The target is an alpha-glycerophosphate oxidase C-terminal domain-containing protein from Pseudomonadota.

Target sequence: MPGGDFPVDGYEREVERLGAKHAYLDAALARRLIRLYGTCAAELLGDAKKTEDLGRQFGAGLSEREVTWLREKEFAATADDVLWRRTKLGLRLDAKQADELAAWLAA

Starting minibinder sequence: GRLKAILYEDGEEIAELYVDYEYYDEDSGTYSIIGTTENGFRFEVEDGILIISRDENSLIFPPSEYEIFLEN

Predicted starting complex, target first:
Amino acid sequence: MPGGDFPVDGYEREVERLGAKHAYLDAALARRLIRLYGTCAAELLGDAKKTEDLGRQFGAGLSEREVTWLREKEFAATADDVLWRRTKLGLRLDAKQADELAAWLAA
Amino acid sequence: GRLKAILYEDGEEIAELYVDYEYYDEDSGTYSIIGTTENGFRFEVEDGILIISRDENSLIFPPSEYEIFLEN
């Protein structure tokens, strides 16, 4: 898995490193980003310094920056690709939030 | 208390779900557990497999990826 295979203690260290660099992330989001993207999480976040730098928020910590990464780097074309196949955040977003993501992706 | 399910991915909790009821199938002699996700999708546990259904897709969780327990 790109950017994602570590020993258990390597996972916790990478979560801590990401959170130190991006202190605006809450702990759950930092853990999710490392779990899904491994060391590529830092590249995904880039030079962002605050939550607003990540662009539009779709809910459950899913940002425009993350959706753009998924679309461009992991070829997620639809809201289903993002919400169910790649992240499972479809278990968290309500219908309105999911529709807004789909509309954004179609624009 | 009520019955609650927790879903896991790679050892991390990714969702909490609530059991609505249990169903016993007398023909097969098995229990099914029926419930709803936080955002309204139906889930069912049958033969140890947790299935969350939506339109054209289902998510399937084997026994190692969920836990059901009584919450007080």

All structures and outcomes described here are computed predictions, not experimental measurements.

## Trial 1: E9D

The starting design is the first baseline, and the model cannot place it reliably on the target, so its residues have no definite contacts. E9D shortens Glu9, in the binder's first strand, while keeping its negative charge. The modelled interface deteriorates, and the edit is dropped. The variant's placement is also uncertain, leaving no contacts to explain the decline.

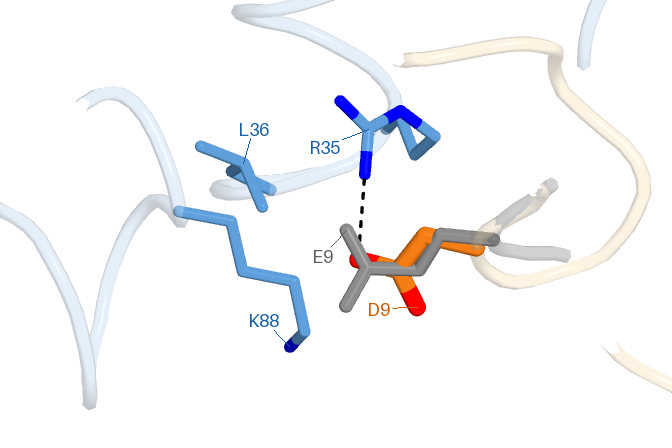
E9D near the target's Arg35, Leu36 and Lys88, with the old side chain in gray, the new one in orange and target residues in blue. Here and below, any dashes link polar atoms that lie close in one sampled model; the text counts only contacts that most of the models share.

## Trial 2: E12D

E12D makes the same shortening at Glu12, in the second strand, which has no established partner. The modelled interface is essentially unchanged, and the baseline stays. Asp12 forms salt bridges with the target's Arg31 and Arg35, packs against Arg31 and hydrogen-bonds to the target's Tyr11. An acid suits this basic patch, but these contacts bring no overall gain.

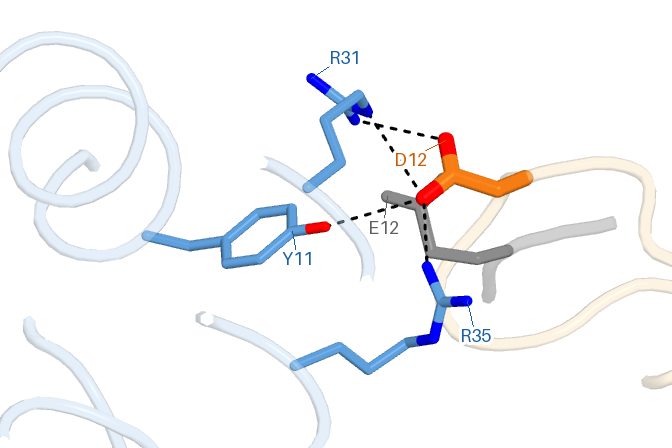
E12D with the target's Tyr11, Arg31 and Arg35.

## Trial 3: R54I

R54I replaces Arg54 in the fifth strand, also without known contacts, with a branched hydrophobic residue. By the model, the variant is about as likely to bind as the baseline, and it is not adopted. Its position on the target remains unresolved, so little is learned about this site.

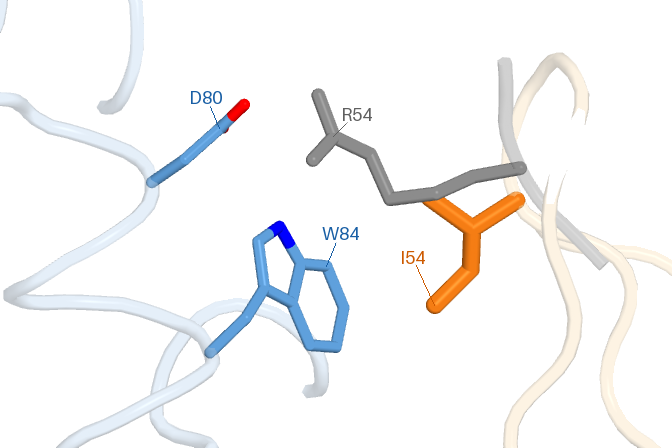
R54I with the target's Asp80 and Trp84.

## Trial 4: E9Y and E12D

Two glutamates without defined partners change together, Glu9 to an aromatic tyrosine and Glu12 to aspartate. The modelled interface deteriorates, and both edits are discarded. No dependable arrangement emerges. Since E12D alone is neutral, suspicion falls on E9Y, at least in this combination.

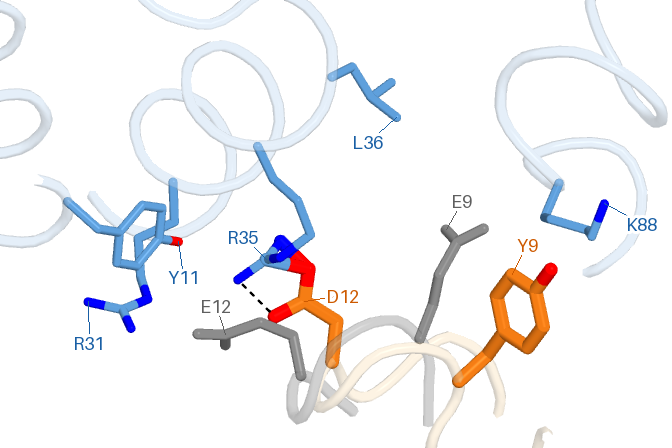
E9Y and E12D with the target's Tyr11, Arg31, Arg35, Leu36 and Lys88.

## Trial 5: L7K and F61Q

L7K puts a positive charge in the first strand, and F61Q puts an amide in the sixth. Neither original residue has an assigned contact. The model finds this variant less likely to bind, so the baseline stands. The complex is still poorly defined. Losing hydrophobic surface may be the cause, although the two edits cannot be separated.

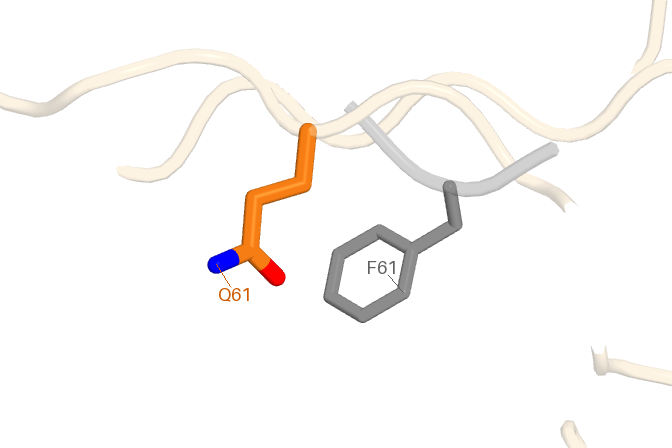
F61Q, with the old binder laid onto the new pose and no target residue close enough to draw.

## Trial 6: E12A and N39Y

E12A trims Glu12 to a methyl group, while N39Y places an aromatic ring at Asn39, in a binder loop. Neither old residue has a known partner. The modelled interface improves greatly, and both edits enter the baseline.

The binder now has a defined position. Ala12 only grazes the target's Arg35, whereas Tyr39 lies against the target's Arg92, Leu93 and Asp94, where a helix gives way to a loop. A broad ring could anchor this stretch, but the gain belongs to the pair of edits.

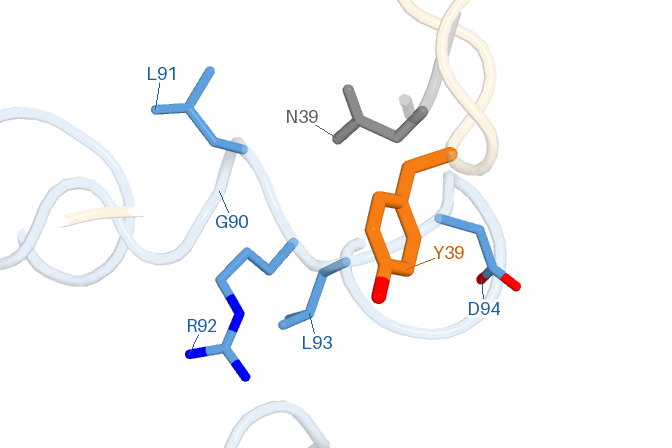
N39Y with the target's Gly90, Leu91, Arg92, Leu93 and Asp94.

## Trial 7: E9Y and F41I

In the new baseline, Glu9 forms salt bridges with the target's Arg35 and Lys88, and Phe41, in the fourth strand, rests on the target's Trp84, Gly90 and Leu91. E9Y and F41I make the variant much less likely to bind, by the model, and neither is kept. The binder loses its defined position. Tyrosine cannot form the salt bridges and isoleucine lacks the flat ring, so either edit could be responsible.

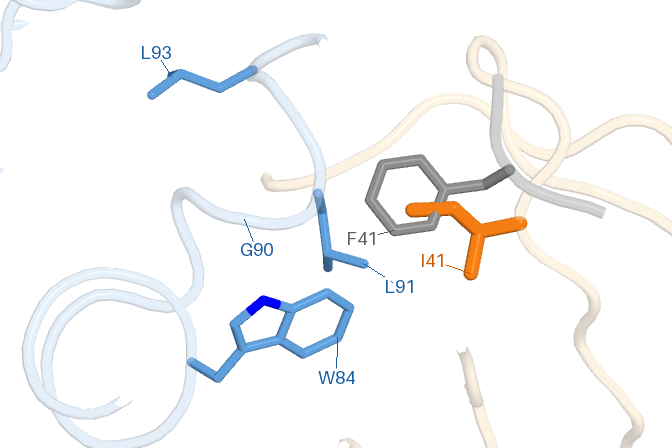
F41I with the target's Trp84, Gly90, Leu91 and Leu93.

## Trial 8: Y39N and F41Q

Y39N restores the original asparagine where Tyr39 covers the target's Arg92 to Asp94, and F41Q replaces the ring lying on the target's Trp84, Gly90 and Leu91. The modelled interface deteriorates sharply, and the pair is rejected. No reliable placement survives. Removing two neighbouring rings probably costs too much packing, though each edit's share is unknown.

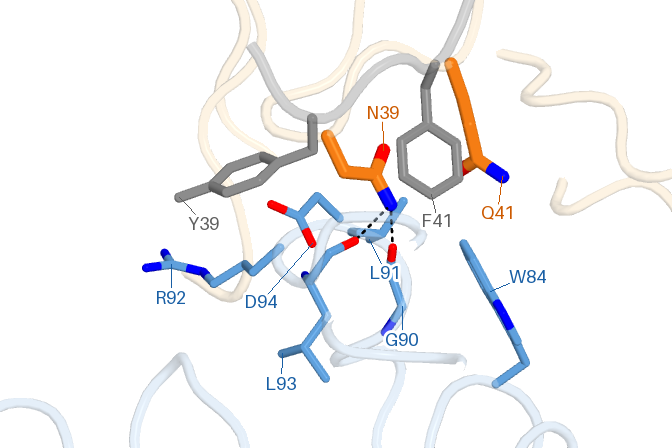
Y39N and F41Q with the target's Trp84 and Gly90 to Asp94.

## Trial 9: F69K

Phe69, in the seventh strand, makes no consistent contact with the target. With F69K, the design is far less likely to bind, by the model, and the phenylalanine stays. The variant cannot be placed with confidence. Interface contacts do not explain this, but the ring may support the binder's own fold.

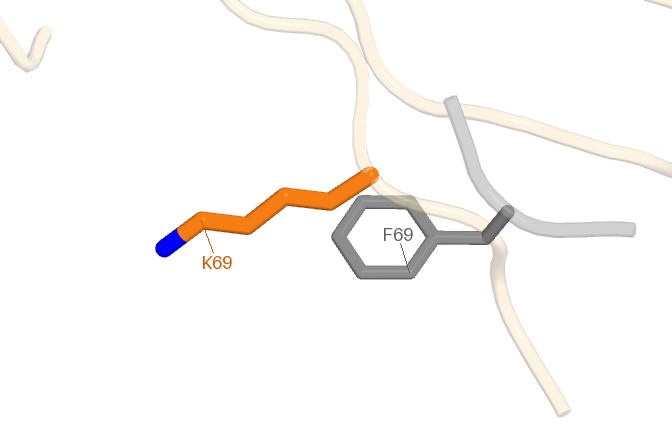
F69K, with the variant laid onto the earlier design's pose and no target residue close enough to draw.

## Trial 10: Y39Q

Y39Q exchanges the ring that sits against the target's Arg92, Leu93 and Asp94 for a flexible amide. The modelled interface deteriorates, so Tyr39 is retained. Gln39 only brushes the target's Leu91 to Asp94. Elsewhere, the binder's Ala15 gains packing with the target's Leu91, and its Asn57 a hydrogen bond to the target's Asp80, but these apparently cannot replace the ring's broad contact.

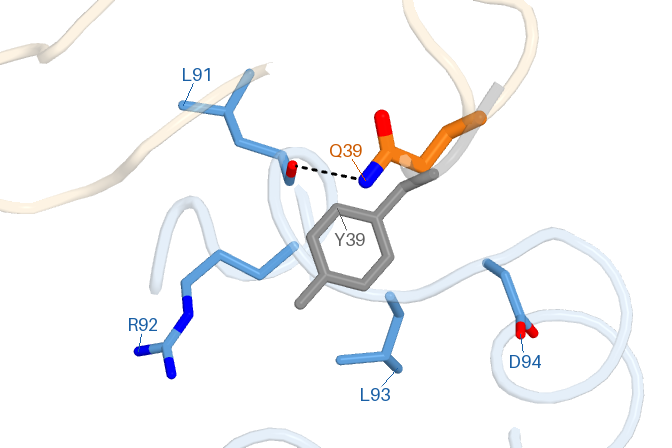
Y39Q with the target's Leu91, Arg92, Leu93 and Asp94.

## Trial 11: E13Y

E13Y substitutes tyrosine for Glu13, a second-strand residue in marginal contact with the target's Arg35. By the model, binding becomes much less likely, and the edit is set aside. The binder no longer settles in one position. So faint a contact hardly explains the loss, although removing a negative charge near an arginine may contribute.

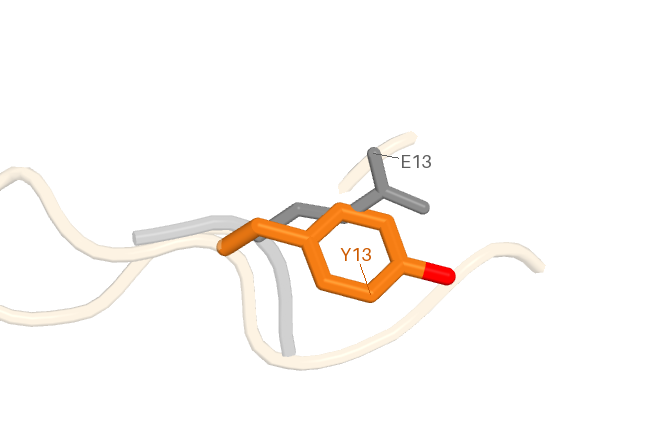
E13Y, with no target residue close enough to draw.

## Trial 12: F41N

F41N puts a small amide in place of the ring that packs against the target's Trp84, Gly90 and Leu91. The modelled interface improves, and Asn41 joins the baseline. It still rests on Trp84 and adds a hydrogen bond to the backbone of Gly90. Glycine has no side chain to shield its backbone, which probably suits a short polar partner.

Other contacts shift as well. The binder's Tyr39, Arg54 and Asn57 gain contacts with the target's Leu91, Trp84 and Asp80, respectively. The binder's Glu9 loses its salt bridge to the target's Lys88, and its Ala15 leaves the target's Arg92.

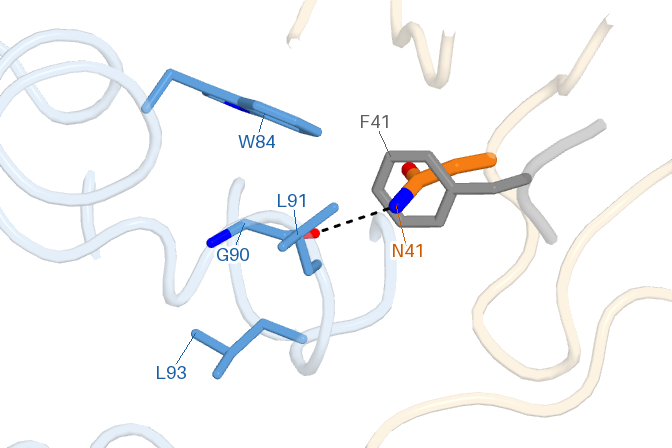
F41N with the target's Trp84, Gly90, Leu91 and Leu93.

## Trial 13: I52W

Ile52, in the fifth strand, packs against the target's Leu91, and I52W replaces it with the largest aromatic side chain. A steep deterioration of the modelled interface follows, and the edit is abandoned. The variant has no trustworthy placement. The indole is probably too bulky for the space beside Leu91.

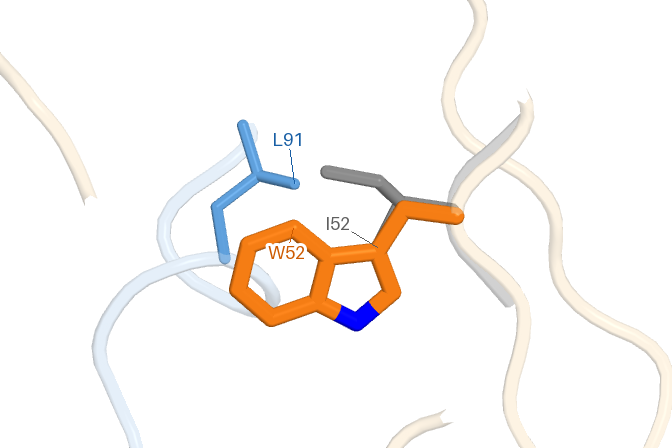
I52W with the target's Leu91, the variant laid onto the earlier design's pose.

## Trial 14: L17I

L17I moves the branch point of Leu17, a second-strand residue with no persistent target contact, closer to the backbone. The design becomes far more likely to bind, by the model, and is the new baseline.

Ile17 itself makes only light contact with the target's Leu91. However, the binder's Glu9 regains its salt bridge to the target's Lys88 and packs against it, and the binder's Ile14 now rests on the target's Arg35. Isoleucine favors strand geometry, so the benefit may come indirectly from a better-seated sheet.

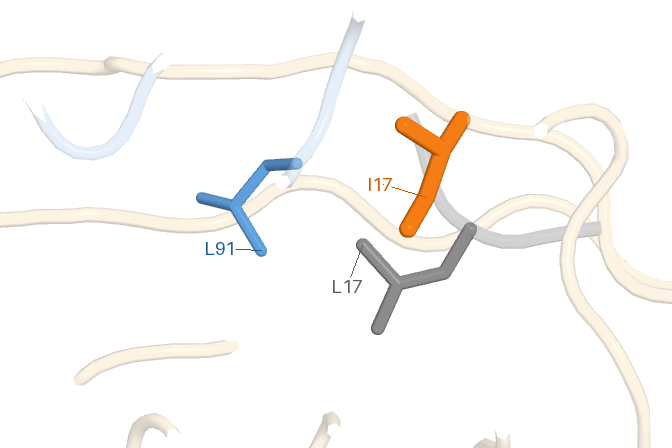
L17I with the target's Leu91, the old binder laid onto the new pose.

## Trial 15: I17H and I52F

Both edits introduce rings beside the target's Leu91, which Ile17 skims and Ile52 packs against. The modelled interface deteriorates markedly, and both isoleucines remain. His17 and Phe52 each pack against Leu91, and His17 also hydrogen-bonds to its backbone, but the binder's Asn57 loses a hydrogen bond to the target's Arg85. The rings may crowd Leu91 and displace the binder, though neither can be blamed alone.

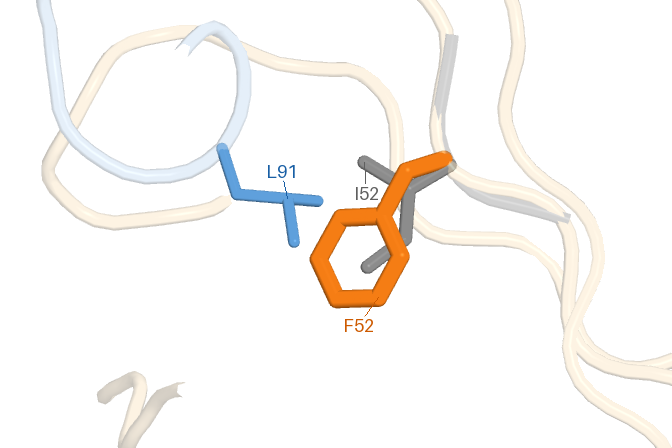
I52F with the target's Leu91.

## Trial 16: F61Y

F61Y adds a hydroxyl to Phe61, whose ring packs against the target's Leu91. The model rates the variant much less likely to bind, and it is not carried forward. Tyr61 makes only glancing contact with the target's Lys88 and Leu91. The binder also loses Leu7's packing on Leu91, along with the Glu9 salt bridge and Ile14 packing at the target's Arg35. The polar hydroxyl seems to fit this hydrophobic cluster poorly, unseating its neighbours.

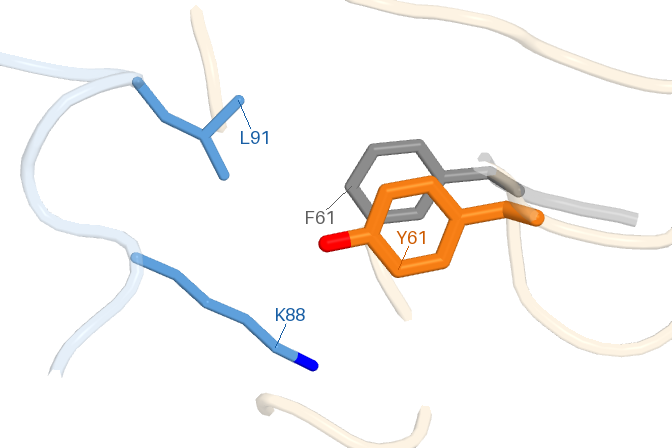
F61Y with the target's Lys88 and Leu91.

## Trial 17: I14V and N41V

Valine replaces both Ile14, which rests on the target's Arg35, and Asn41, which packs against the target's Trp84 and hydrogen-bonds to the Gly90 backbone. The modelled interface deteriorates severely, leaving the baseline in place.

Val14 still packs against Arg35, but Val41 scarcely reaches Trp84 and Gly90, and its side chain cannot hydrogen-bond. The binder's Ala15, Asn57 and Phe61 lose contacts with the target's Arg92, Arg85 and Leu91, respectively. N41V looks the likelier cause, although it is not tested alone.

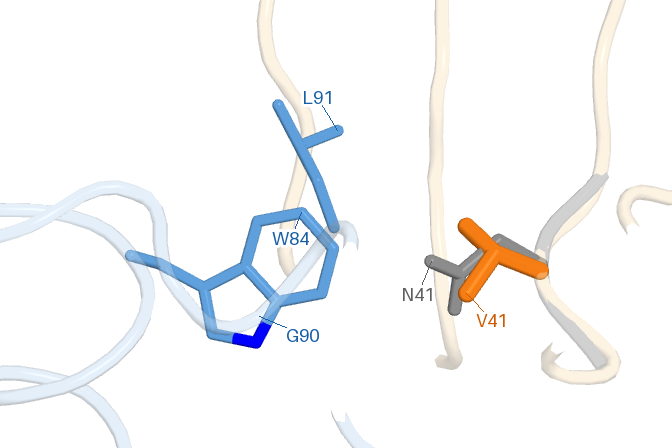
N41V with the target's Trp84, Gly90 and Leu91.

## Trial 18: Y39L

Tyr39 now spans the target's Leu91, Arg92 and Leu93, and Y39L swaps it for a smaller aliphatic residue. Binding is far less likely, by the model, so the tyrosine stays. Leu39 packs against the target's Arg92 and Asp94 instead. The binder's Leu7, Glu9 and Ile14 lose their packing on the target's Leu91, Lys88 and Arg35, respectively. Taken with Y39Q, this suggests that the site needs the ring's breadth and that hydrophobicity alone is insufficient.

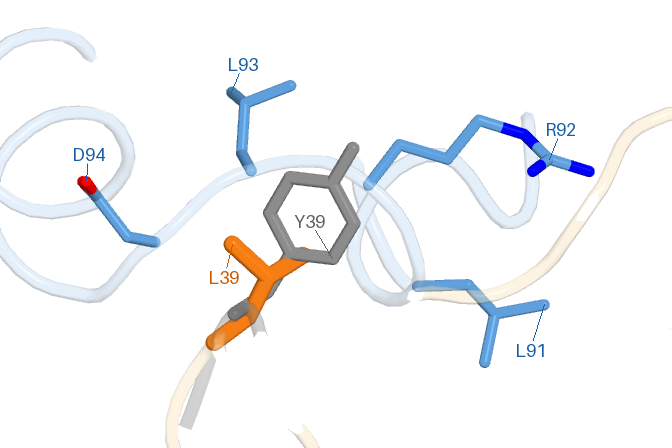
Y39L with the target's Leu91, Arg92, Leu93 and Asp94.

## Trial 19: L7M

L7M replaces Leu7, which packs against the target's Leu91, with the more flexible methionine. The modelled interface holds roughly steady, and the baseline is kept. Met7 has no lasting target contact, while the binder's Tyr39 gains packing with the target's Asp94. Either the Leu7 contact matters little or the new one offsets its loss.

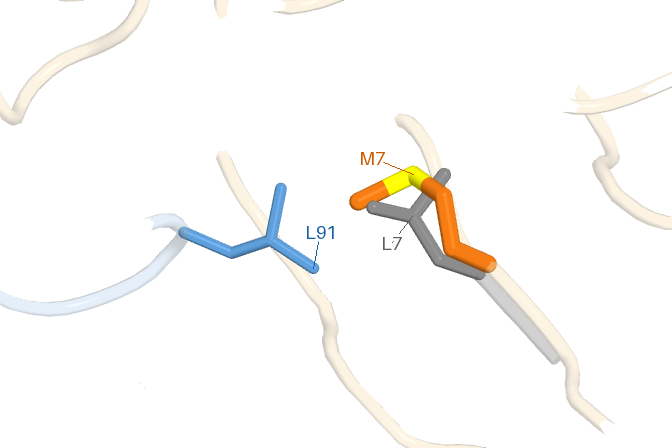
L7M with the target's Leu91.

## What the predictions favor

The best design is that of trial 14, carrying E12A, L17I, N39Y and F41N. Its predicted interface is confident, and by the model it is far more likely to bind than the starting design.

Final minibinder sequence: GRLKAILYEDGAEIAEIYVDYEYYDEDSGTYSIIGTTEYGNRFEVEDGILIISRDENSLIFPPSEYEIFLEN

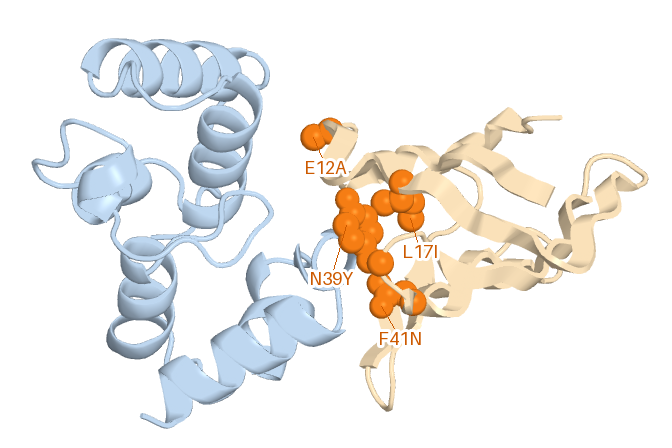
The final complex, with the target in pale blue, the binder in pale orange and the side chains that differ from the start as orange spheres.

The predictions favor a close hydrophobic fit around the target's Leu91, supplied by the binder's Leu7, Ile52, Leu59 and Phe61. They favor tyrosine at binder position 39, across the target's Leu91 to Leu93, and asparagine at 41, against the target's Trp84 and bonded to its Gly90 backbone. Isoleucine is preferred to leucine at binder position 17, probably for indirect reasons.

Polar contacts surround this centre. The binder's Glu9 pairs with the target's Arg35 and Lys88, its Asn57 hydrogen-bonds to the target's Asp80 and Arg85, and its Arg54 lies on the target's Trp84 while bonding to the Leu93 backbone. The binder's Glu56 sits near the like charge of the target's Asp80, a possible liability that remains untested.

On the binder, the predictions argue against tryptophan at 52, paired rings at 17 and 52, a hydroxyl on Phe61, and glutamine or leucine at 39. They also disfavor tyrosine at 13 and lysine at 69, even though those positions have little or no contact with the target.